The target is the putative aminoacrylate hydrolase RutD.

Target sequence: MPKVDVRDIEINYHEEGTGFPLVLIHGLSGDQAGWVLVMPEFSKHYRTIAPDVRGHGDSGKPDMPYSIQQFSADLFALFQKLEIRQAHLLGFSMGAAIAQQFVLDHPERVKSLILVSTFSHTDIHLHKAFIRLRKSLDRGGYSTFFDEMVKLAFNPDFVTANTHFMEEVKAMGIKINSPTAIAHATEACMKFNVKNRISQISVPTLIISGREDTFTPLAISEQIHQSIHSSQWKILEGVGHNIYIAKARRPCTGRPGIPGTSIGVCPLSTSI

Starting nanobody, numbered sequentially along the chain: EVQLVESGGGLVQAGGSLRLSCVASGINPSIFFRAWYRQPPGNERDWVATIVGVITNAADSVKGRFTVSRDNAKNTLYLQMNSLEPEDTATYYCWDFRRRIWGQGTLVTVSS

Modelled complex:
């Protein structure tokens, strides 16, 4: 996997395909592997780039406070190193928070924006969820964090029907995640707030939510949709926070980053 | 340490079926991130199908004809290929995304 130096760390990324750039930004405790189910379809049409966020995957994990602003600055440095003048951005959860920050800071660098299962600030509900996650790291490291994240991010029926899959995901996460780095990333999510700036986003925007999402519920996505006047909002029935893993079995339709059309939502392993 | 070994290739007439297998050996890890790719003679390697745990996706050119599945107890990934066409002639490779390893491939030849 190629790596580049961005400021003070090395960023690992996966790149596939040619054409106009599409950047895929994973969520908290995830990495680029969360995109493997959709990467082949996106790469038919786009130069698709999936970085590991600071503190995640095979990227540098310095023991220091993180922020969504810092993750956005890392992404900007990646754009410069990879000679990306402009891209479509697709972010999942924390990754969509990074994308919101990025487009607010560098609107000329973003052709279109896809925000999946996300938030523009941490309200009281979301703050309580992040506090549970943060405290779980102190109690039992990544193992306990994973168990709490599953309660927030996965449909209980899916978990029960797929215990071996969940055990495999957990074991992988224990191996690759640093509890210290994930604690810093969790705290970065807790501090994130662009509520008063989000209306400045004028690029074509698509917001995707699972109706059964209890981590970032529809009310949060509704506020984002109402604030971004040029946005479209698609609600997927029968799915929770991890839209790409749930029971969605529909074929991919449409092209990513083209708001106003049906988008292809393929089942995939999400970040966690 | 982990090796991927494909099998089940061969010569088949158009309209026929084959089932390919990819067995993981060496260290005994469960199959999790696996894909089938194929390389037609003189061409680039193309994606065929991917499995992540129990979730699958396939290229449009093979949807409805090819099915990917896994058997964790046997550490085996399968590709069931039905309604084969001459254009399906290729060397078929197994890929582990996380470990970044390829198998050696198994040749499938579809005759008219």
């Amino acid at each position: 996997m190629p790596k580049v130096d961005v400021r003070d760390i090395e960023i690992n990324y996966h790149e596939e395909g040619t054409g106009f750039p599409l950047v895929l930004i994973h969520g908290l405790s995830g990495d680029q592997a969360g995109w493997v189910l959709v990467m082949p379809e996106f790469s038919k049409h786009y130069r698709t780039i999936a970085p590991d966020v600071r503190g995640h995957g095979d990227s540098g994990k310095p023991d220091m406070p993180y922020s969504i602003q810092q993750f956005s600055a890392d992404l900007f440095a990646l754009f410069q190193k990879l000679e990306i003048r402009q891209a479509h951005l697709l972010g999942f959860s924390m990754g969509a928070a990074i994308a919101q920050q990025f487009v607010l800071d560098h609107p000329e660098r973003v052709k279109s924006l896809i925000l999946v299962s996300t938030f523009s600030h941490t309200d009281i509900h979301l703050h309580k969820a992040f506090i549970r996650l943060r405290k779980s790291l102190d109690r039992g490291g990544y193992s306990t964090f994973f168990d709490e994240m599953v309660k927030l991010a996965f449909n209980p029926d899916f978990v029960t029907a797929n215990t071996h899959f969940m055990e495999e995901v957990k074991a992988m996460g224990i191996k690759i995640n640093s509890p210290t780095a994930i604690a810093h990333a969790t705290e970065a999510c807790m501090k994130f707030n662009v509520k008063n700036r989000i209306s400045q986003i004028s690029v074509p925007t698509l917001i995707i939510s699972g109706r059964e999402d209890t981590f970032t519920p529809l009310a949060i996505s509704e506020q984002i949709h109402q604030s971004i006047h040029s946005s479209q909002w698609k609600i997927l029935e029968g799915v929770g926070h991890n839209i790409y893993i749930a029971k969605a079995r529909r074929p991919c339709t449409g092209r990513p980053g083209i708001p106003g059309t049906s988008i292809g939502v393929c089942p995939l392993s999400t970040s966690i | 340490e982990v090796q991927l070994v494909e099998s089940g290739g061969g010569l088949v007439q158009a309209g026929g079926s084959l089932r390919l297998s990819c067995v993981a050996s060496g260290i005994n890890p469960s199959i999790f991130f696996r894909a089938w790719y194929r390389q037609p003679p003189g061409n680039e390697r193309d994606w065929v199908a991917t499995i992540v745990g129990v979730i699958t996706n396939a290229a449009d050119s093979v949807k409805g004809r090819f099915t990917v599945s896994r058997d964790n107890a046997k550490n085996t990934l399968y590709l069931q290929m039905n309604s084969l066409e001459p254009e399906d002639t290729a060397t078929y490779y197994c890929w582990d995304f996380r470990r970044r390893i390829w198998g050696q491939g198994t040749l499938v030849t579809v005759s008219s």

All structures and changes in binding described here come from computational prediction, and none has been measured at the bench.

The first mutant, S30K/V52F/F97R, scores far below the starting design and is dropped. Originally, binder Ser30 grazes target Glu168, Val52 rests on target Leu37, and Phe97 lies against target His14, Ala33 and Val36. A charge may be unwelcome on that largely nonpolar patch, but the mutant cannot be placed reliably, so the cause remains open.

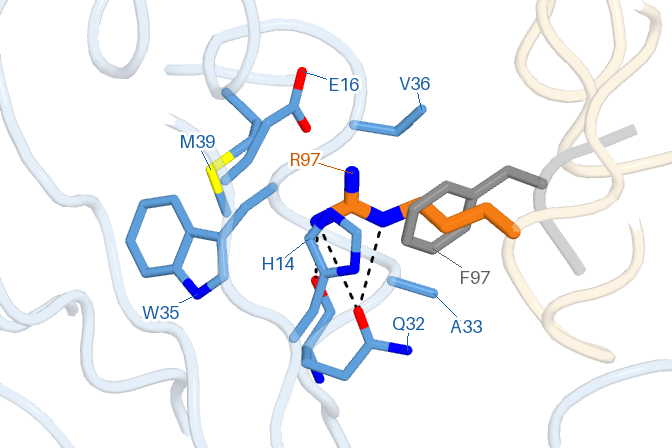
F97R near target His14, Ala33 and Val36, with the old side chain gray, the new one orange and target residues blue. The close-ups each come from a single predicted structure, whose polar contacts are dashed; some don't hold up in repeat predictions, and the text doesn't count them.

I31G/R98W is predicted to be severely damaging, so the starting sequence remains the working design. Binder Ile31 has no lasting contact, whereas Arg98 forms a salt bridge with target Asp31. No dependable pose emerges, though tryptophan cannot supply that charge and glycine may loosen the first binding loop, CDR1.

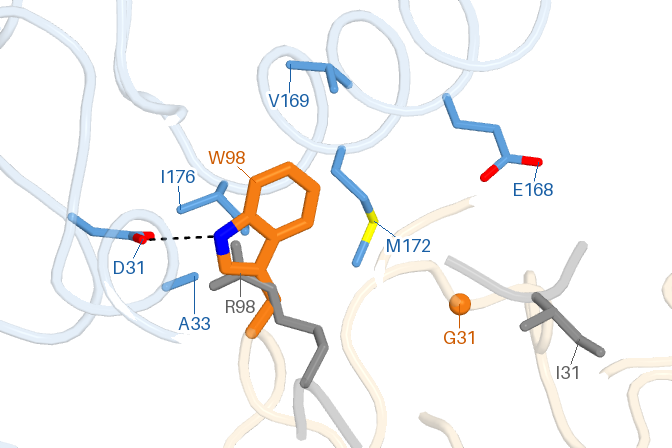
R98W and I31G, with target Asp31, Ala33, Glu168 and Met172.

With F32L/F97A, the modelled interface improves, and this becomes the working design. Binder Leu32 keeps the ring's contacts with target Phe165, Glu168 and Val169 and adds Met172. Binder Ala97 retains only target Val36, while neighbouring Arg98 gains target Ala33, Arg100 gains target Pro2, and Ile55 reaches target Tyr244. Smaller side chains may let the loops settle closer, although neither swap is tested alone.

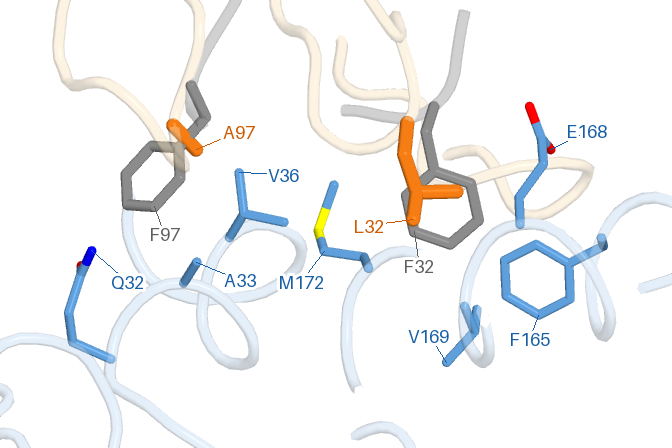
F32L and F97A, with target Val36, Phe165, Val169 and Met172.

R100Q scores above the working design and is kept. Binder Arg100 touches target Met1, Pro2 and His14 and hydrogen-bonds to Asn12 and the Tyr13 backbone. Glutamine gives up Pro2 and Asn12, preserves the rest and adds a hydrogen bond to His14. A shorter, neutral amide appears to suit this target strand.

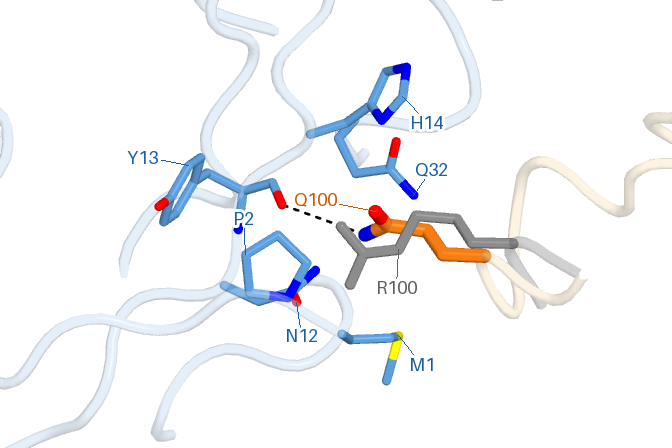
R100Q beside target Met1, Asn12, Tyr13 and His14.

P29A/S30N is predicted to be tolerated, with no real change, and is not adopted. Binder position 29 makes no stable contact either way, and position 30 trades a glancing touch on target Met172 for one on Glu168. Binder Gln100 switches a hydrogen bond from target His14 to Asn12, apparently an even exchange.

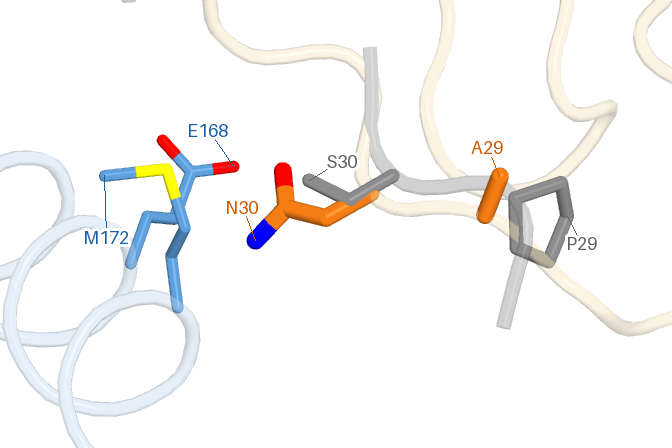
S30N and P29A, with target Glu168 and Met172.

The modelled interaction gets stronger with F33Y/I55F/N57T, and all three swaps are carried forward. Where binder Ile55 meets target Leu37, Phe55 reaches Phe158, Phe165 and Ile245, a hydrophobic cluster well suited to an aromatic ring. Binder Tyr33 only brushes target Ala33 and Val36, which Phe33 pressed against, and position 57 stays marginal. The new ring is the likeliest contributor, but its effect is not isolated.

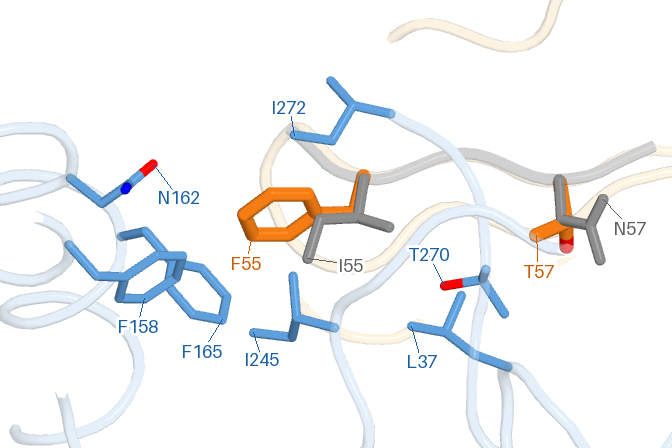
I55F and N57T, with target Leu37, Phe158, Phe165 and Ile245.

The mutant P29A/V52F/T57L scores below the working design and is set aside. Binder Phe52 adds target Val36 and Ile245 to valine's contacts with Leu37 and Phe165, and binder Leu57 settles onto target Leu37. Binder Ala29 remains uninvolved, while Asn28 loses target Lys175. The contacts do not readily explain the decline, since the swapped residues gain packing.

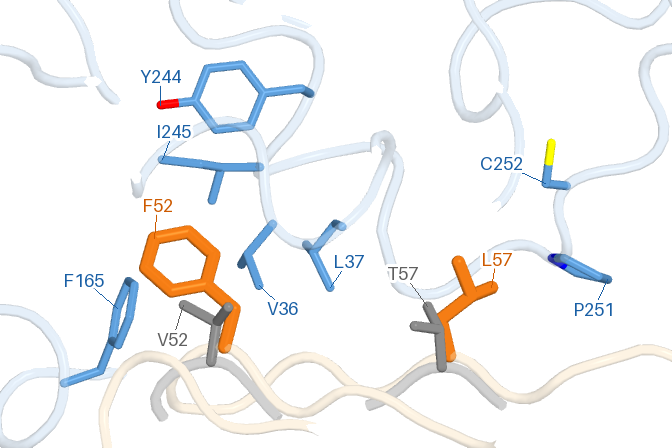
V52F and T57L, with target Val36, Leu37, Phe165 and Ile245.

R34M/V52F/V54I is predicted to be advantageous and becomes the working design. Binder Val54 only skims target Asn162, but Ile54 fits against Phe158, Asn162 and Phe165. Binder Phe52 adds target Val169, Phe55 picks up target Leu37, and position 34 has no regular partner before or after. Binder Asn28 again loses target Lys175, so that loss alone hardly explains the previous result. Because V52F appears in both mutants, the accompanying swaps evidently make the difference, perhaps by extending the hydrophobic face of CDR2.

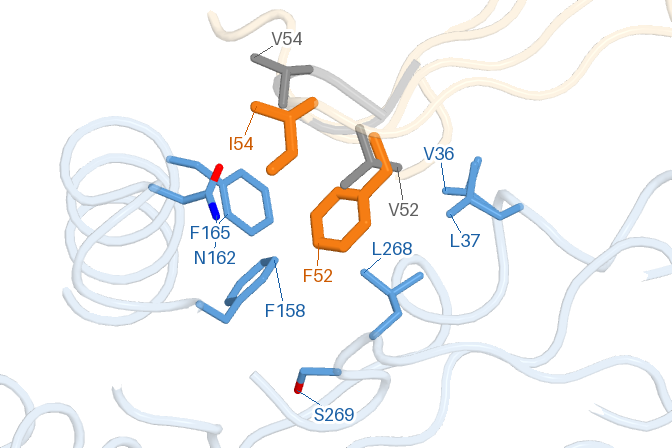
V52F and V54I, with target Leu37, Phe158, Asn162 and Phe165.

Under N28L/T50I, the modelled interface deteriorates sharply, and neither swap is kept. Binder Leu28 leans more fully on target Lys175, and Ile50 adds target Pro40 to threonine's Val36 and Leu37. However, binder Phe52 loses target Phe165 and Val169. Extra bulk at position 50 may lever the nearby ring off that helix.

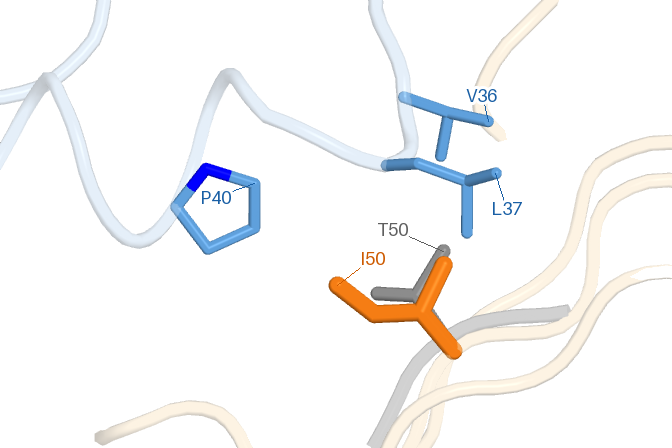
T50I beside target Val36, Leu37 and Pro40.

T57K scores about level with the working design, which stays as it is. Binder Thr57 lightly touches target Leu37 and Tyr244, whereas lysine lies against Leu37 and hydrogen-bonds to its backbone. Binder Asn28 also regains target Lys175. At the rim of an interface, a new hydrogen bond may do little more than replace one with water.

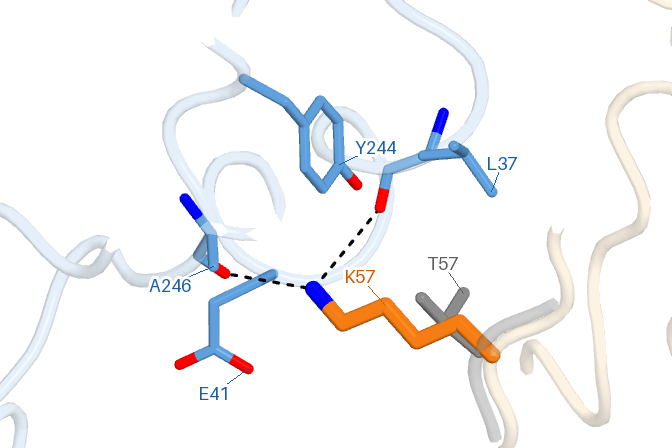
T57K, with target Leu37, Glu41 and Tyr244.

L32D/A97K/R98H makes the modelled interaction much weaker and is discarded. With no trustworthy pose, only the former contacts offer clues. Aspartate puts a negative charge where binder Leu32 sat among hydrophobic residues and target Glu168. Lysine may crowd the spot where binder Ala97 met target Val36 and Gln32, and histidine probably forfeits the salt bridge to target Asp31.

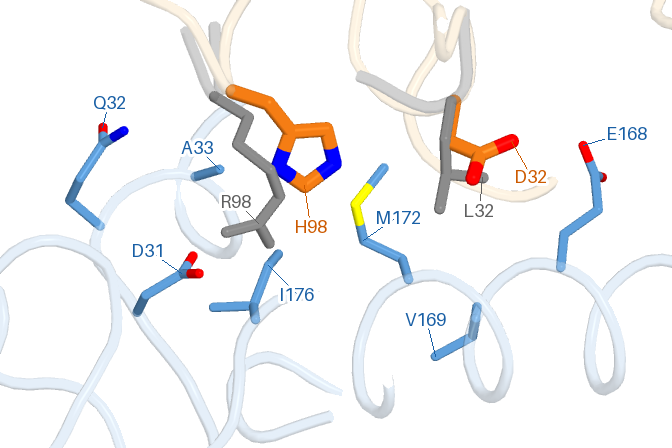
R98H and L32D laid onto the working design's pose, with target Asp31, Glu168, Val169 and Met172.

L32W/Y33K/F55Y scores far below the working design and goes no further. The binder shifts its seat: Trp32 lacks leucine's contact with target Glu168, and Tyr55 lacks phenylalanine's with target Phe158, although Lys33 adds target Val36. Binder Phe52 also loses target Val169, and Arg98 loses target Ala33. The larger side chains may disturb a close fit, but no single swap can be blamed.

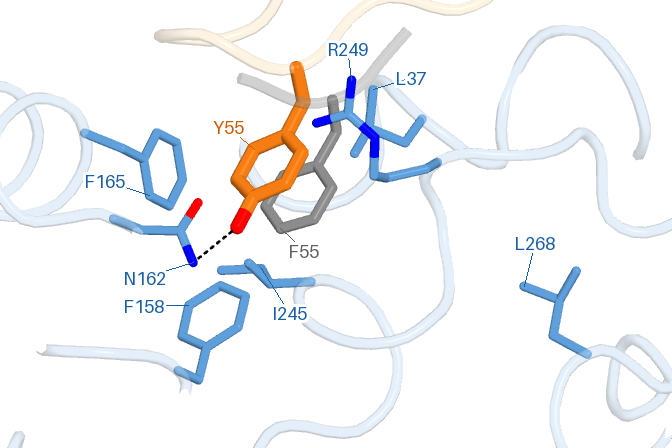
F55Y among target Leu37, Phe158, Asn162 and Phe165.

For S30F/F55A/R98I, the prediction is heavy damage, and the working design stands. Binder Ala55 no longer reaches target Leu37, Phe158 or Phe165. Binder Ile98 touches target Ala33 and Met172 but cannot replace the salt bridge to Asp31, and binder Phe52, Ile54 and Gln100 also shed contacts. Closer packing of binder Phe30 against target Met172 apparently cannot offset these losses.

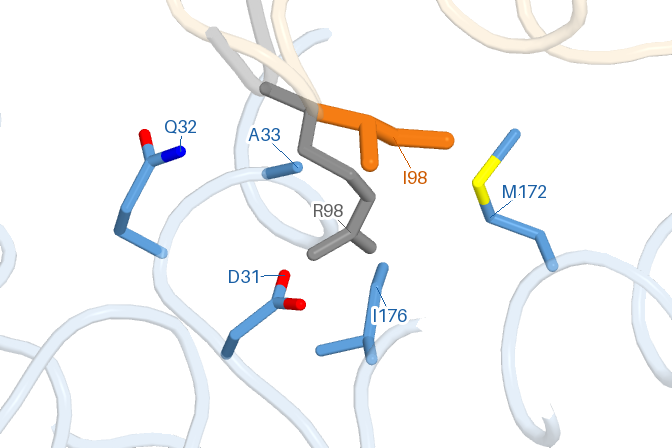
R98I, with target Asp31, Ala33, Met172 and Ile176.

With L32I/F55R/Q100F, the modelled interface deteriorates greatly, and the mutant is rejected. Its placement is too uncertain to assign contacts. Arginine would bring charge to the hydrophobic patch under binder Phe55, and phenylalanine lacks the amide that suits binder Gln100 to target Tyr13 and His14. Isoleucine may also fit the target helix less well than leucine.

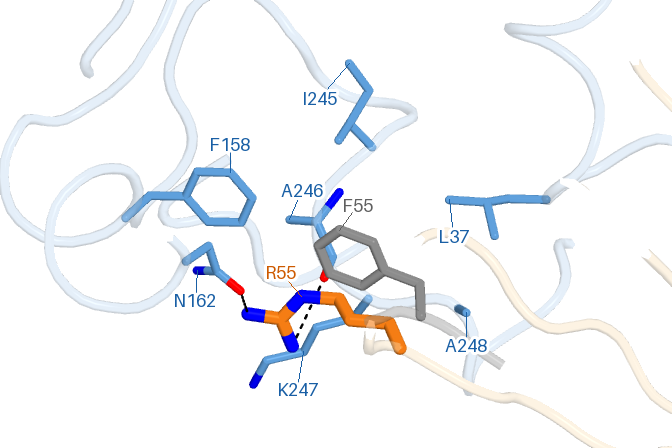
F55R, with target Leu37, Phe158 and Ile245.

L32F/T50N weakens the modelled interaction and is not retained. Restoring binder Phe32 removes the contact with target Met172 that came with leucine. Binder Asn50 hydrogen-bonds to the backbone of target Val36 but gives up Leu37, and binder Phe52 loses target Val169. This fits a preference for leucine at position 32, though the swap at 50 could equally be responsible.

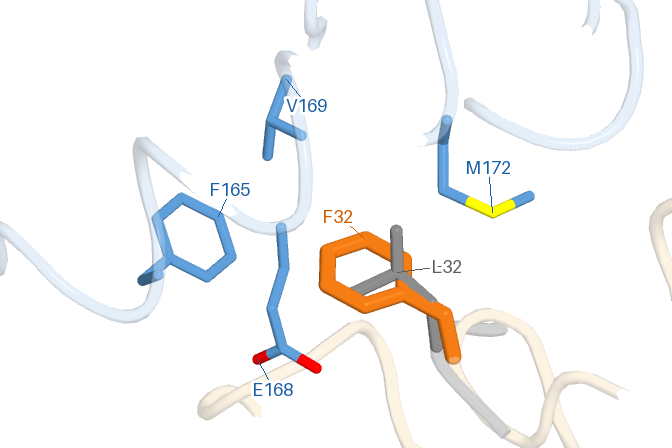
L32F against target Phe165, Glu168, Val169 and Met172.

L32E/T57R is predicted to be strongly damaging and is left behind. Binder Glu32 sits near the like charge of target Glu168 and loses leucine's contacts with Phe165, Val169 and Met172. Binder Phe52 also leaves that helix. Binder Arg57 engages target Leu37 just as the tolerated lysine did, which points to repulsion and lost packing at position 32 as the likelier cause.

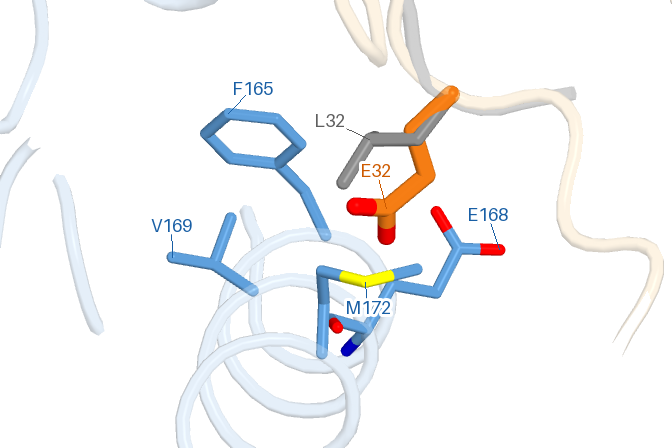
L32E, with target Phe165, Glu168, Val169 and Met172.

The best design overall carries F32L/F33Y/R34M/V52F/V54I/I55F/N57T/F97A/R100Q. It scores far above the start, and its interface is predicted with confidence.

Final sequence: EVQLVESGGGLVQAGGSLRLSCVASGINPSILYMAWYRQPPGNERDWVATIFGIFTTAADSVKGRFTVSRDNAKNTLYLQMNSLEPEDTATYYCWDARRQIWGQGTLVTVSS

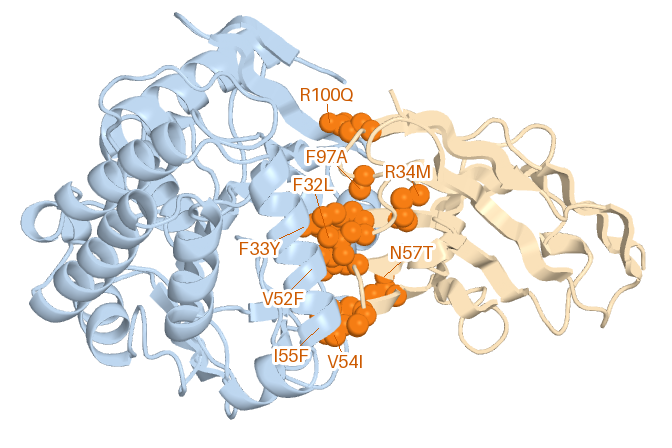
The whole final complex, with the target pale blue, the binder pale orange and side chains that differ from the start as orange spheres.

The predictions favor a binder that covers the hydrophobic surface formed by target Leu37, Phe158, Phe165, Val169 and Met172. On the binder, this means leucine at 32, phenylalanines at 52 and 55, and isoleucine at 54, with compact Thr50 and Ala97 against target Val36. These preferences come from grouped swaps and are best read as a set.

Around this core, the predictions favor matched polar partners: binder Arg98 for target Asp31, and a neutral glutamine at 100 for target Tyr13 and His14. The unaltered binder framework adds Arg70 and Asn72 at target Glu168, Tyr37 at target Glu16, and Trp47 at target Pro40. Binder positions 29, 30 and 57 accept some changes without predicted gain. The swaps to avoid, on this evidence, put an acid at 32, add bulk at 50, remove the phenylalanine at 55 or sacrifice the arginine at 98. Extra contacts at the rim are not expected to repay lost packing in the core.